The target was a 4-fold beta flower domain-containing protein from a Chitinophagaceae bacterium, possibly just one domain of it. Its site combined a largely hydrophobic helical face with neighboring strand and loop residues. No binding was measured; all structures and outcomes here were computed.

Target sequence: MYPIINQQQKVIAYFYHHMIIDNSLQQVMGIVLGDIVYGYHNKPVGKLLHGNFRNADGKLLGMIADEHLHLQPSTDEMKHYIVQGWQIVMQVKDHTAMWVKEVSQWHQESITEVLMNHFPIGLALAVD

Starting nanobody: EVQLVESGGGLVQPGGSLRLSCTASGMISSINVMGWYRQAPGNQRELAATITSEDYPEYADSVKGRFTISRDKNTVYLQMNSLKPEDTAVYYCHLAELGPGYRLSRYWGQGTQVTVSS

A model of the two together, with the target as the first chain:
């Protein structure tokens, strides 16, 4: 897994197989399809460009750290991640080409804060 | 490119059983999910069951305990037991796959009719 860090270089999440996993390693918060970031809402959150998470304005939400952690999920954790990741993917209606400017400014909220606004307390588990 | 070939379906009495199968032809990513959606006349298409490439099944609440999904590589099977009139629908095979760069592709079968009627 790769740590995801904020402006203060604090670890806020982990990146594993294009999944954004919370810092407790319990939940998938989002997934990257191509370079587009999705949470449990059917609206794109932003992009992952050159190791940097960015919102639609191109402001930084987080960065993938350079150093890999030799941390491997258990079989049960991996099953849980796979199932949650597909719950996000199955809600994606269309992939949309989106251009995002790369600016140096950080957004006020981090990638995890943006994704938590859509975390599944009742909403992401609604089927059709 | 990828084509889904469905078989099974038909007319059955309440309490009966049917087995659907679907084979994905062509090359598919090792990262995929296969399954069935169903659509009754006048209703929206709904998820019935899915199974990941790692063999992790998921079911709609309406079919849990009655339907069993399984797969053998690119072929997926839906065993439908204790069928009810409300299971009457067109059943569509579905494949979602993540190719290089985690690019999402989706494919649909043409559908097979399942009718549960006395």
């Amino acid at each position: 897994m790769y740590p995801i860090i904020n402006q203060q270089q604090k670890v806020i999440a982990y990146f594993y197989h294009h999944m954004i996993i919370d810092n407790s390693l319990q939940q998938v918060m989002g997934i990257v399809l191509g370079d587009i970031v999705y949470g449990y809402h059917n609206k794109p959150v932003g992009k992952l460009l050159h190791g940097n998470f960015r919102n639609a304005d191109g402001k930084l939400l987080g960065m993938i750290a350079d150093e890999h952690l030799h941390l491997q999920p258990s079989t049960d954790e991996m099953k849980h991640y796979i199932v949650q990741g597909w719950q996000i993917v199955m809600q994606v209606k269309d992939h949309t080409a989106m251009w995002v400017k790369e600016v140096s400014q950080w957004h006020q909220e981090s990638i995890t804060e943006v994704l938590m606004n859509h975390f599944p307390i009742g909403l992401a588990l609604a089927v059709d | 490119e990828v084509q889904l070939v469905e078989s099974g379906g038909g007319l059955v009495q309440p309490g009966g059983s049917l087995r659907l199968s679907c084979t994905a032809s062509g090359m598919i990513s090792s990262i995929n999910v296969m399954g069935w959606y169903r659509q009754a006349p006048g209703n929206q298409r709904e998820l019935a069951a899915t199974i990941t490439s790692e063999d992790y099944p998921e079911y709609a609440d309406s079919v849990k305990g009655r339907f069993t999904i399984s797969r053998d590589k690119n072929t997926v099977y839906l065993q439908m037991n204790s069928l009810k009139p409300e299971d009457t629908a067109v059943y569509y095979c579905h494949l979602a796959e993540l190719g290089p760069g985690y690019r999402l592709s989706r494919y649909w079968g043409q559908g097979t009719q399942v009718t549960v009627s006395s």

Numbering ran sequentially along each chain, without an antibody scheme. The nanobody's CDR1 and CDR2 faced the target helix spanning Lys79 to Gln91, while CDR3 also reached target His17, His18, Leu33 and Gly34. All substitutions were in the binder, each variant being built on the current lead, initially the starting nanobody.

Following p.Asp55Gly + p.Tyr56Phe + p.Tyr102Phe + p.Leu104Phe, predicted affinity fell steeply. Binder Tyr56 had rested against target Lys79 and Ile82, Tyr102 against the two histidines, and Leu104 against Leu33, Val89 and Val92. The variant could not be placed reliably, leaving no new contacts to explain the loss.

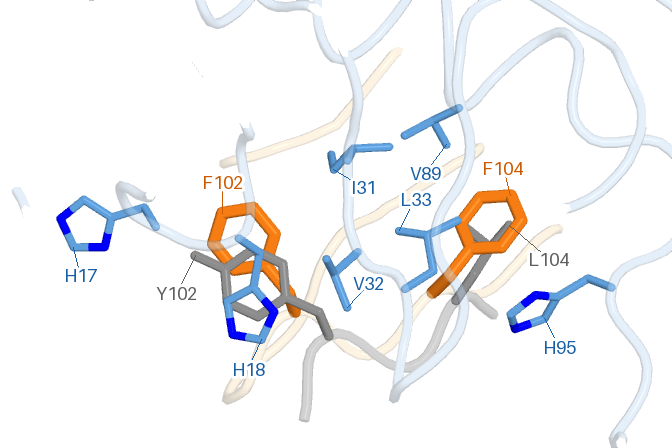
p.Tyr102Phe + p.Leu104Phe near target His17, His18, Leu33 and Val89, with old side chains gray, new ones orange and target residues blue. Each close-up shows one of several predicted models, with close polar atoms joined by dashes; some don't hold up in repeat predictions, and the text doesn't count them.

I'd call p.Ile31Asn a predicted winner, and it became the current lead. This CDR1 position only grazed target Trp86 before and after, so the contacts did not explain the gain. A polar amide may simply have suited the interface's edge.

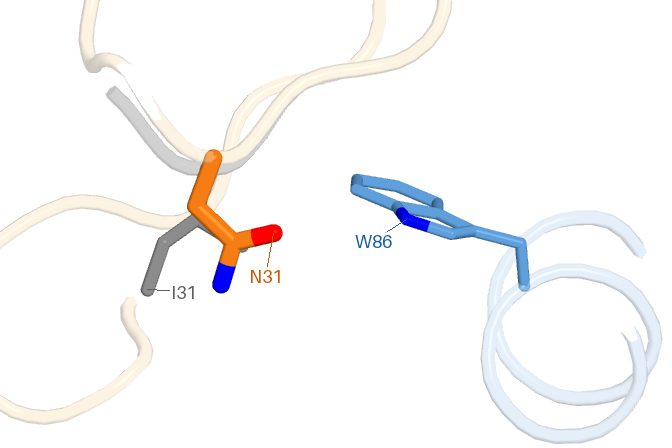
p.Ile31Asn beside target Trp86.

The annotation for p.Asn31Lys + p.Leu98Glu + p.Tyr102His + p.Leu104Phe was a large decline in predicted affinity. No dependable pose emerged. Binder Leu98 had lain against target Trp86, and a carboxylate there could be costly to bury, although any of the substitutions might have contributed.

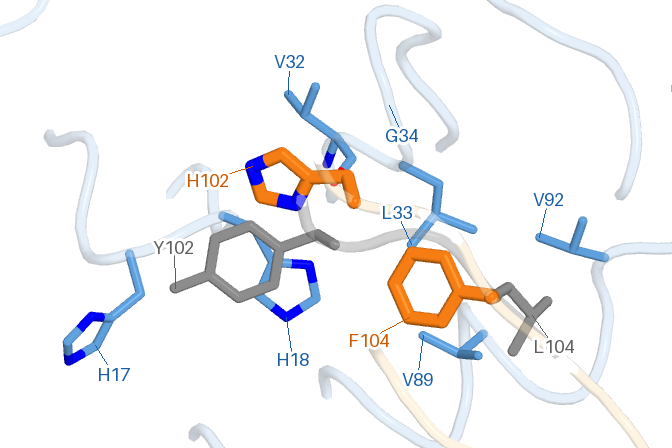
p.Leu104Phe + p.Tyr102His laid onto the earlier design's pose, near target His17, His18, Leu33 and Val89.

Computationally, the binder carrying p.Glu58Phe bound less favorably than the current lead. The new CDR2 ring kept the glutamate's contact with target Val83 and added Gln87. That broader contact did not account for the decline.

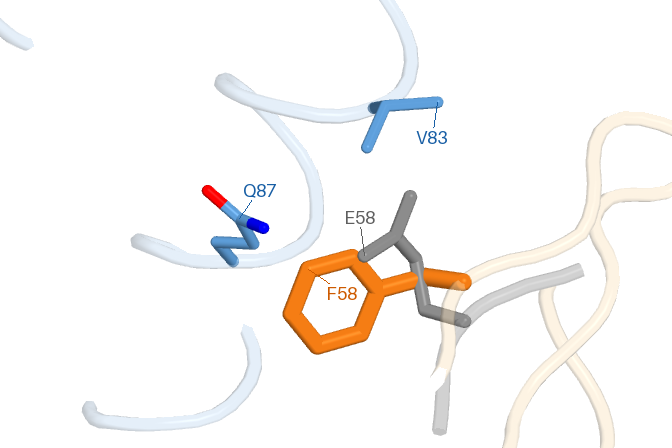
p.Glu58Phe beside target Val83 and Gln87.

I flagged p.Arg106Leu as probably looser in the prediction. The CDR3 arginine had hydrogen-bonded to the backbone of target Val89, Met90 and Val92, whereas leucine merely brushed Val92. Helix ends expose carbonyl oxygens that a guanidinium group can satisfy and a hydrocarbon cannot, which probably explained the loss.

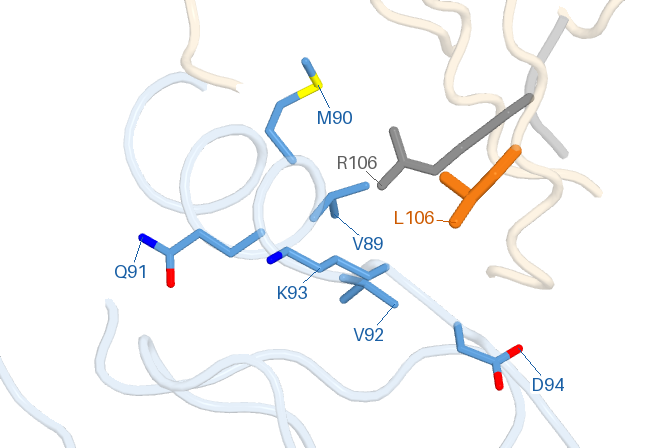
p.Arg106Leu near target Val89, Met90 and Val92.

Variant p.Asn31Asp + p.Val33Ala + p.Tyr56Phe + p.Glu97Val was annotated as lowering predicted affinity. Binder Ala33 still met target Trp86, and Phe56 kept the tyrosine's partners, but Val97 lost the glutamate's faint touch on Trp86. Target Met90 exchanged binder Tyr37 for Ala96. These modest shifts identified no culprit.

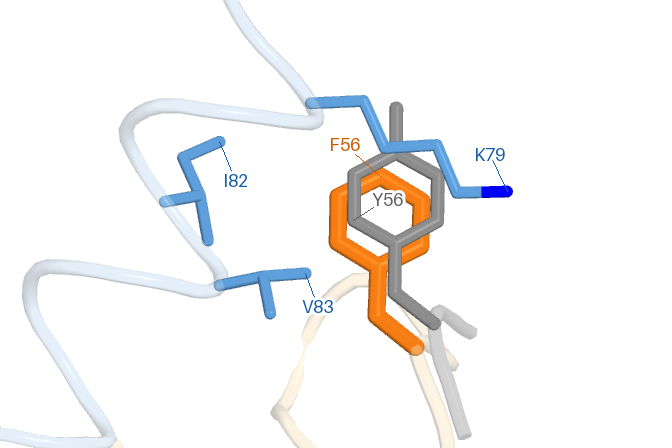
p.Tyr56Phe beside target Lys79, Ile82 and Val83.

With p.Asn32Tyr + p.Tyr56Phe + p.Ala96Tyr + p.Tyr102Ser, modelled affinity decreased. Binder Ser102 touched target Leu33 but lacked the tyrosine's histidine contacts and backbone hydrogen bond to Gly34. Position 96, now bulky, moved from target Trp86 to Met90, and binder Arg106 lost its bond to Val89, suggesting that CDR3 had been unseated.

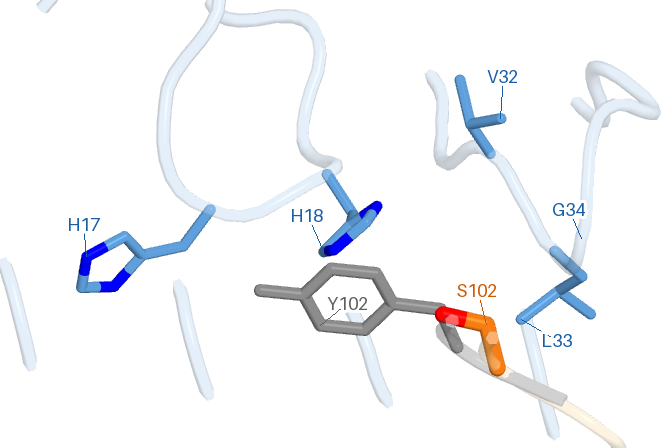
p.Tyr102Ser near target His17, His18, Leu33 and Gly34.

I'd call p.Val33Tyr + p.Glu58Arg + p.Gly101Met + p.Tyr102Gly a predicted loser by a wide margin. Its position on the target was uncertain. Binder Gly101 and Tyr102 had both made backbone hydrogen bonds with target Gly34. Such bonds depend on loop shape, which moving a glycine could have altered.

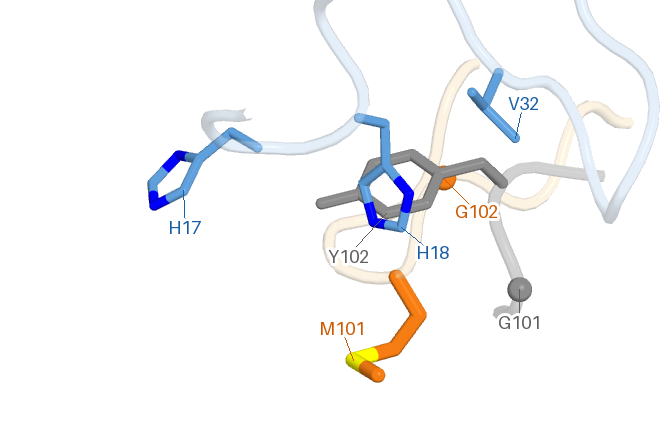
p.Tyr102Gly + p.Gly101Met near target His17, His18 and Val32.

For p.Asn31Glu + p.Asn32Leu + p.Thr50Asn + p.Tyr102Gln, the annotation was a steep predicted decline. Binder Gln102 met target His18 and Leu33 but not His17, and neither it nor Gly101 bonded to Gly34. Binder Glu58 gained a hydrogen bond to target Gln87, apparently too little to compensate.

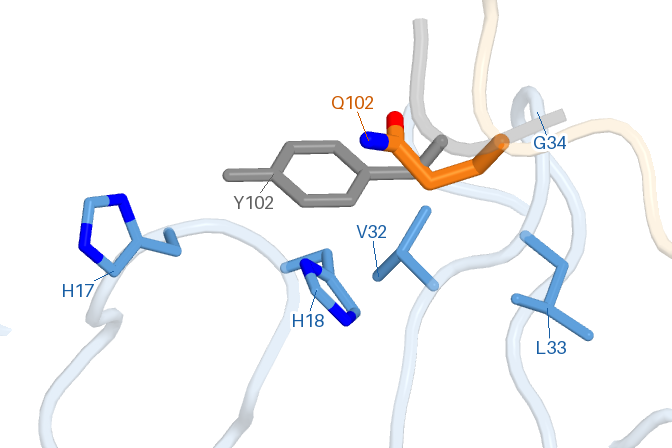
p.Tyr102Gln near target His17, His18, Leu33 and Gly34.

In the model, p.Val33Ala + p.Tyr56Phe + p.Glu58Phe + p.Glu97Gln bound more favorably, and all were carried forward in the new current lead. Binder Phe58 now reached target Trp86 as well as Val83 and Gln87. Ala33 stayed against Trp86, Gln97 skimmed it, and Phe56 kept Lys79 and Ile82 but released Val83.

Phe58 alone had been unfavorable, and Ala33 and Phe56 had appeared in a losing variant, so context mattered. Perhaps the smaller residue 33 let Phe58 approach the tryptophan, or removing negative charge helped; no variant isolated either effect.

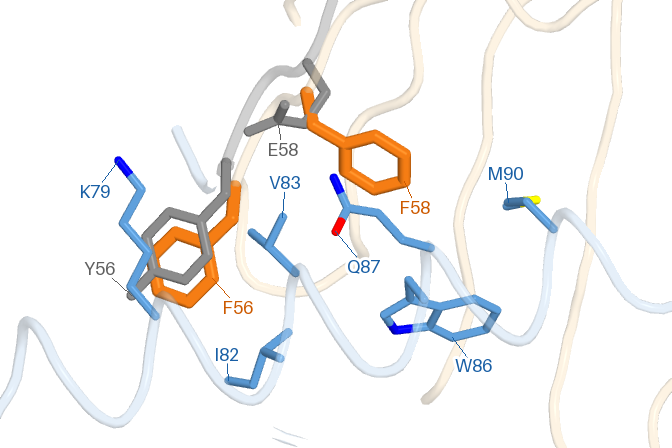
p.Tyr56Phe + p.Glu58Phe along target Lys79, Ile82, Val83, Trp86 and Gln87.

I flagged p.Ala33Ile + p.Ala96Ser + p.Leu98Ile + p.Tyr102Phe as likely looser, by computation. Binder Phe102 kept the Gly34 bond and spread onto target Phe15, Val32 and Leu33, while Ile98 added His18 and Leu33. However, binder Thr52 and Phe58 both left Trp86, possibly crowded out by Ile33.

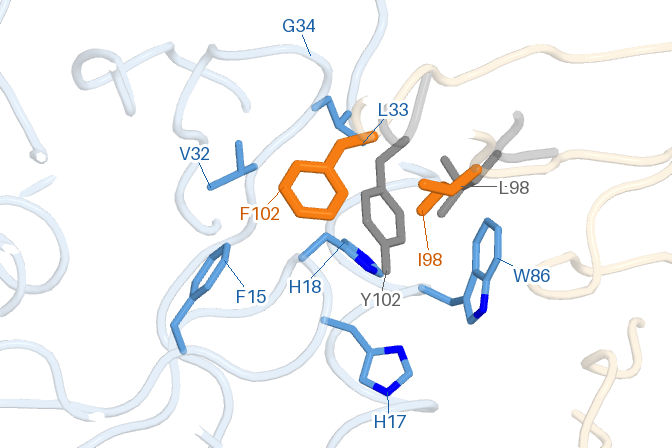
p.Tyr102Phe + p.Leu98Ile near target Phe15, His17, His18, Leu33 and Trp86.

Variant p.Asn31Asp + p.Asn32Asp + p.Thr52Ser + p.Leu98Glu was annotated as strongly affinity-lowering in the prediction. No trustworthy arrangement was found. The replaced binder residues had all touched target Trp86, some only lightly, and surrounding its indole ring with carboxylates was plausibly unfavorable.

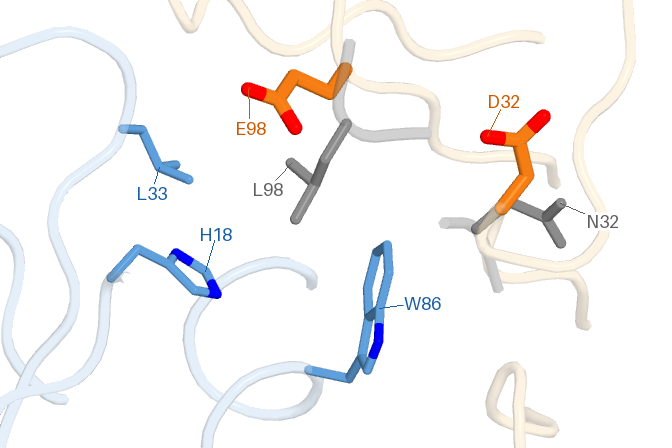
p.Leu98Glu + p.Asn32Asp laid onto the earlier design's pose, near target His18, Leu33 and Trp86.

Expected affinity decreased after p.Ala33Asn. The asparagine still met target Trp86, but binder Phe58 no longer did. Although binder Tyr37 and Arg106 regained contacts with target Met90, the result supported the idea that a larger or more polar residue 33 hindered Phe58.

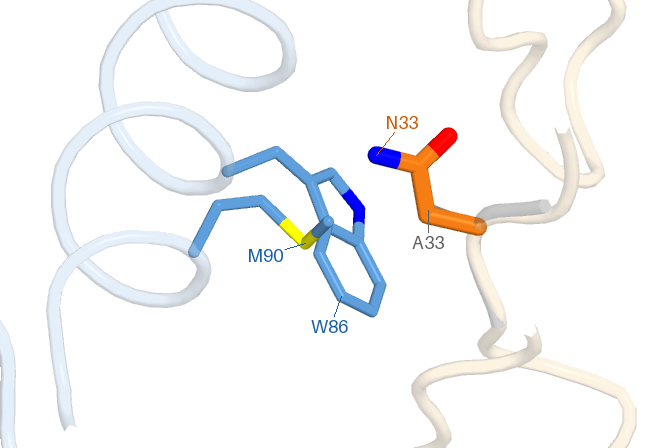
p.Ala33Asn near target Trp86 and Met90.

I'd count p.Phe56Ser as a predicted loser. The ring had covered target Lys79 and Ile82, whereas serine only grazed Val83, and nearby binder Glu54 also lost Ile82. Serine was probably too short and polar for a surface formed by isoleucine and lysine's hydrocarbon stem.

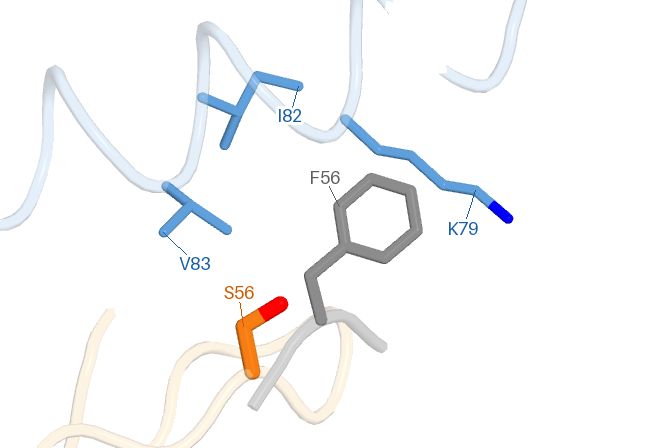
p.Phe56Ser near target Lys79, Ile82 and Val83.

The annotation for p.Asn31Gly + p.Thr52Lys + p.Gln97Leu + p.Tyr102Ile was a major drop in computed affinity. The model could not settle on a pose. A lysine where binder Thr52 had met target Ile82 and Trp86, and the missing ring beside the histidines, were both plausible causes.

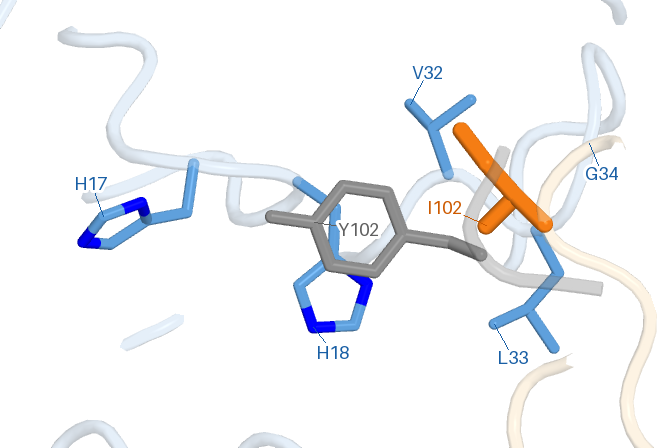
p.Tyr102Ile laid onto the earlier design's pose, near target His17, His18 and Gly34.

Computationally, p.Asn31Arg + p.Thr52Leu + p.Leu98Ile + p.Leu104Ile bound less well than the current lead. Binder Ile98 kept target Trp86, but Ile104 lost Leu33. Leu52 traded Ile82 for Val83, and binder Glu54 and Phe56 lost Ile82 too, suggesting that extra bulk had displaced CDR2.

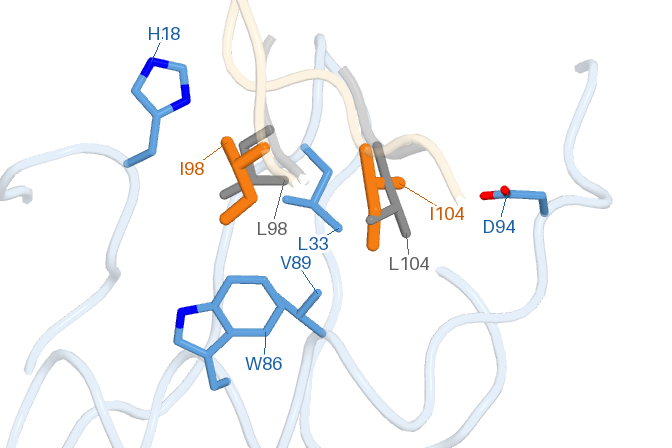
p.Leu104Ile + p.Leu98Ile near target Leu33, Trp86 and Val89.

I flagged p.Ala33Ile + p.Thr50Tyr + p.Thr52Ile + p.Leu104Phe as probably looser in the model. Binder Ile33 and Tyr50 engaged target Met90, Phe104 added His95, and Asn31 and Tyr102 gained hydrogen bonds. Yet binder positions 52, 54 and 56 again left Ile82, and Phe58 left Trp86, losses that apparently outweighed the gains.

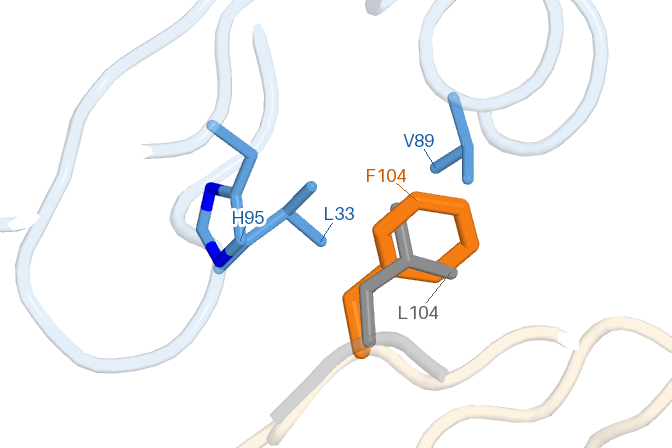
p.Leu104Phe near target Leu33, Val89 and His95.

The best design overall was therefore p.Ile31Asn + p.Val33Ala + p.Tyr56Phe + p.Glu58Phe + p.Glu97Gln. It was predicted to bind far better than the starting nanobody, with moderate confidence in its interface.

Final sequence: EVQLVESGGGLVQPGGSLRLSCTASGMISSNNAMGWYRQAPGNQRELAATITSEDFPFYADSVKGRFTISRDKNTVYLQMNSLKPEDTAVYYCHLAQLGPGYRLSRYWGQGTQVTVSS

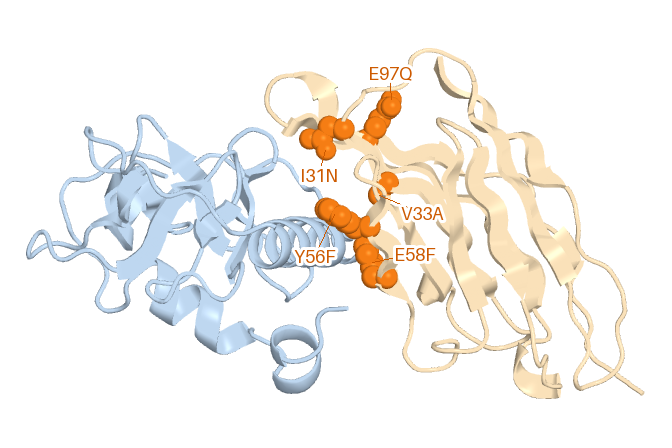
The whole final complex, with the target pale blue, the binder pale orange and side chains differing from the start as orange spheres.

For this target, the predictions favored a close, mostly nonpolar fit around its Trp86, supplied by a small Ala33, compact Thr52, Leu98 and, in that company, aromatic Phe58. They favored an aromatic ring at binder 56 over target Lys79 and Ile82, and a neutral, polar Asn31 at the edge. Target Met90 was held by binder His94 and Ala96, with a hydrogen bond from framework Tyr37 to its backbone.

In CDR3, they favored keeping Gly101 and Tyr102 paired with target Gly34, the tyrosine beside His17 and His18, Leu104 against Leu33 and Val89, and Arg106 donating hydrogen bonds at the helix end. Every variant altering binder 98, 102 or 104 fared worse, though none changed these alone.

The predictions argued against shrinking binder 56 to serine or making 106 hydrophobic and, more tentatively, against bulk at 33 or 52 and charge at 98. Added contacts did not pay off when they came with losses at target Ile82, Trp86 or Gly34.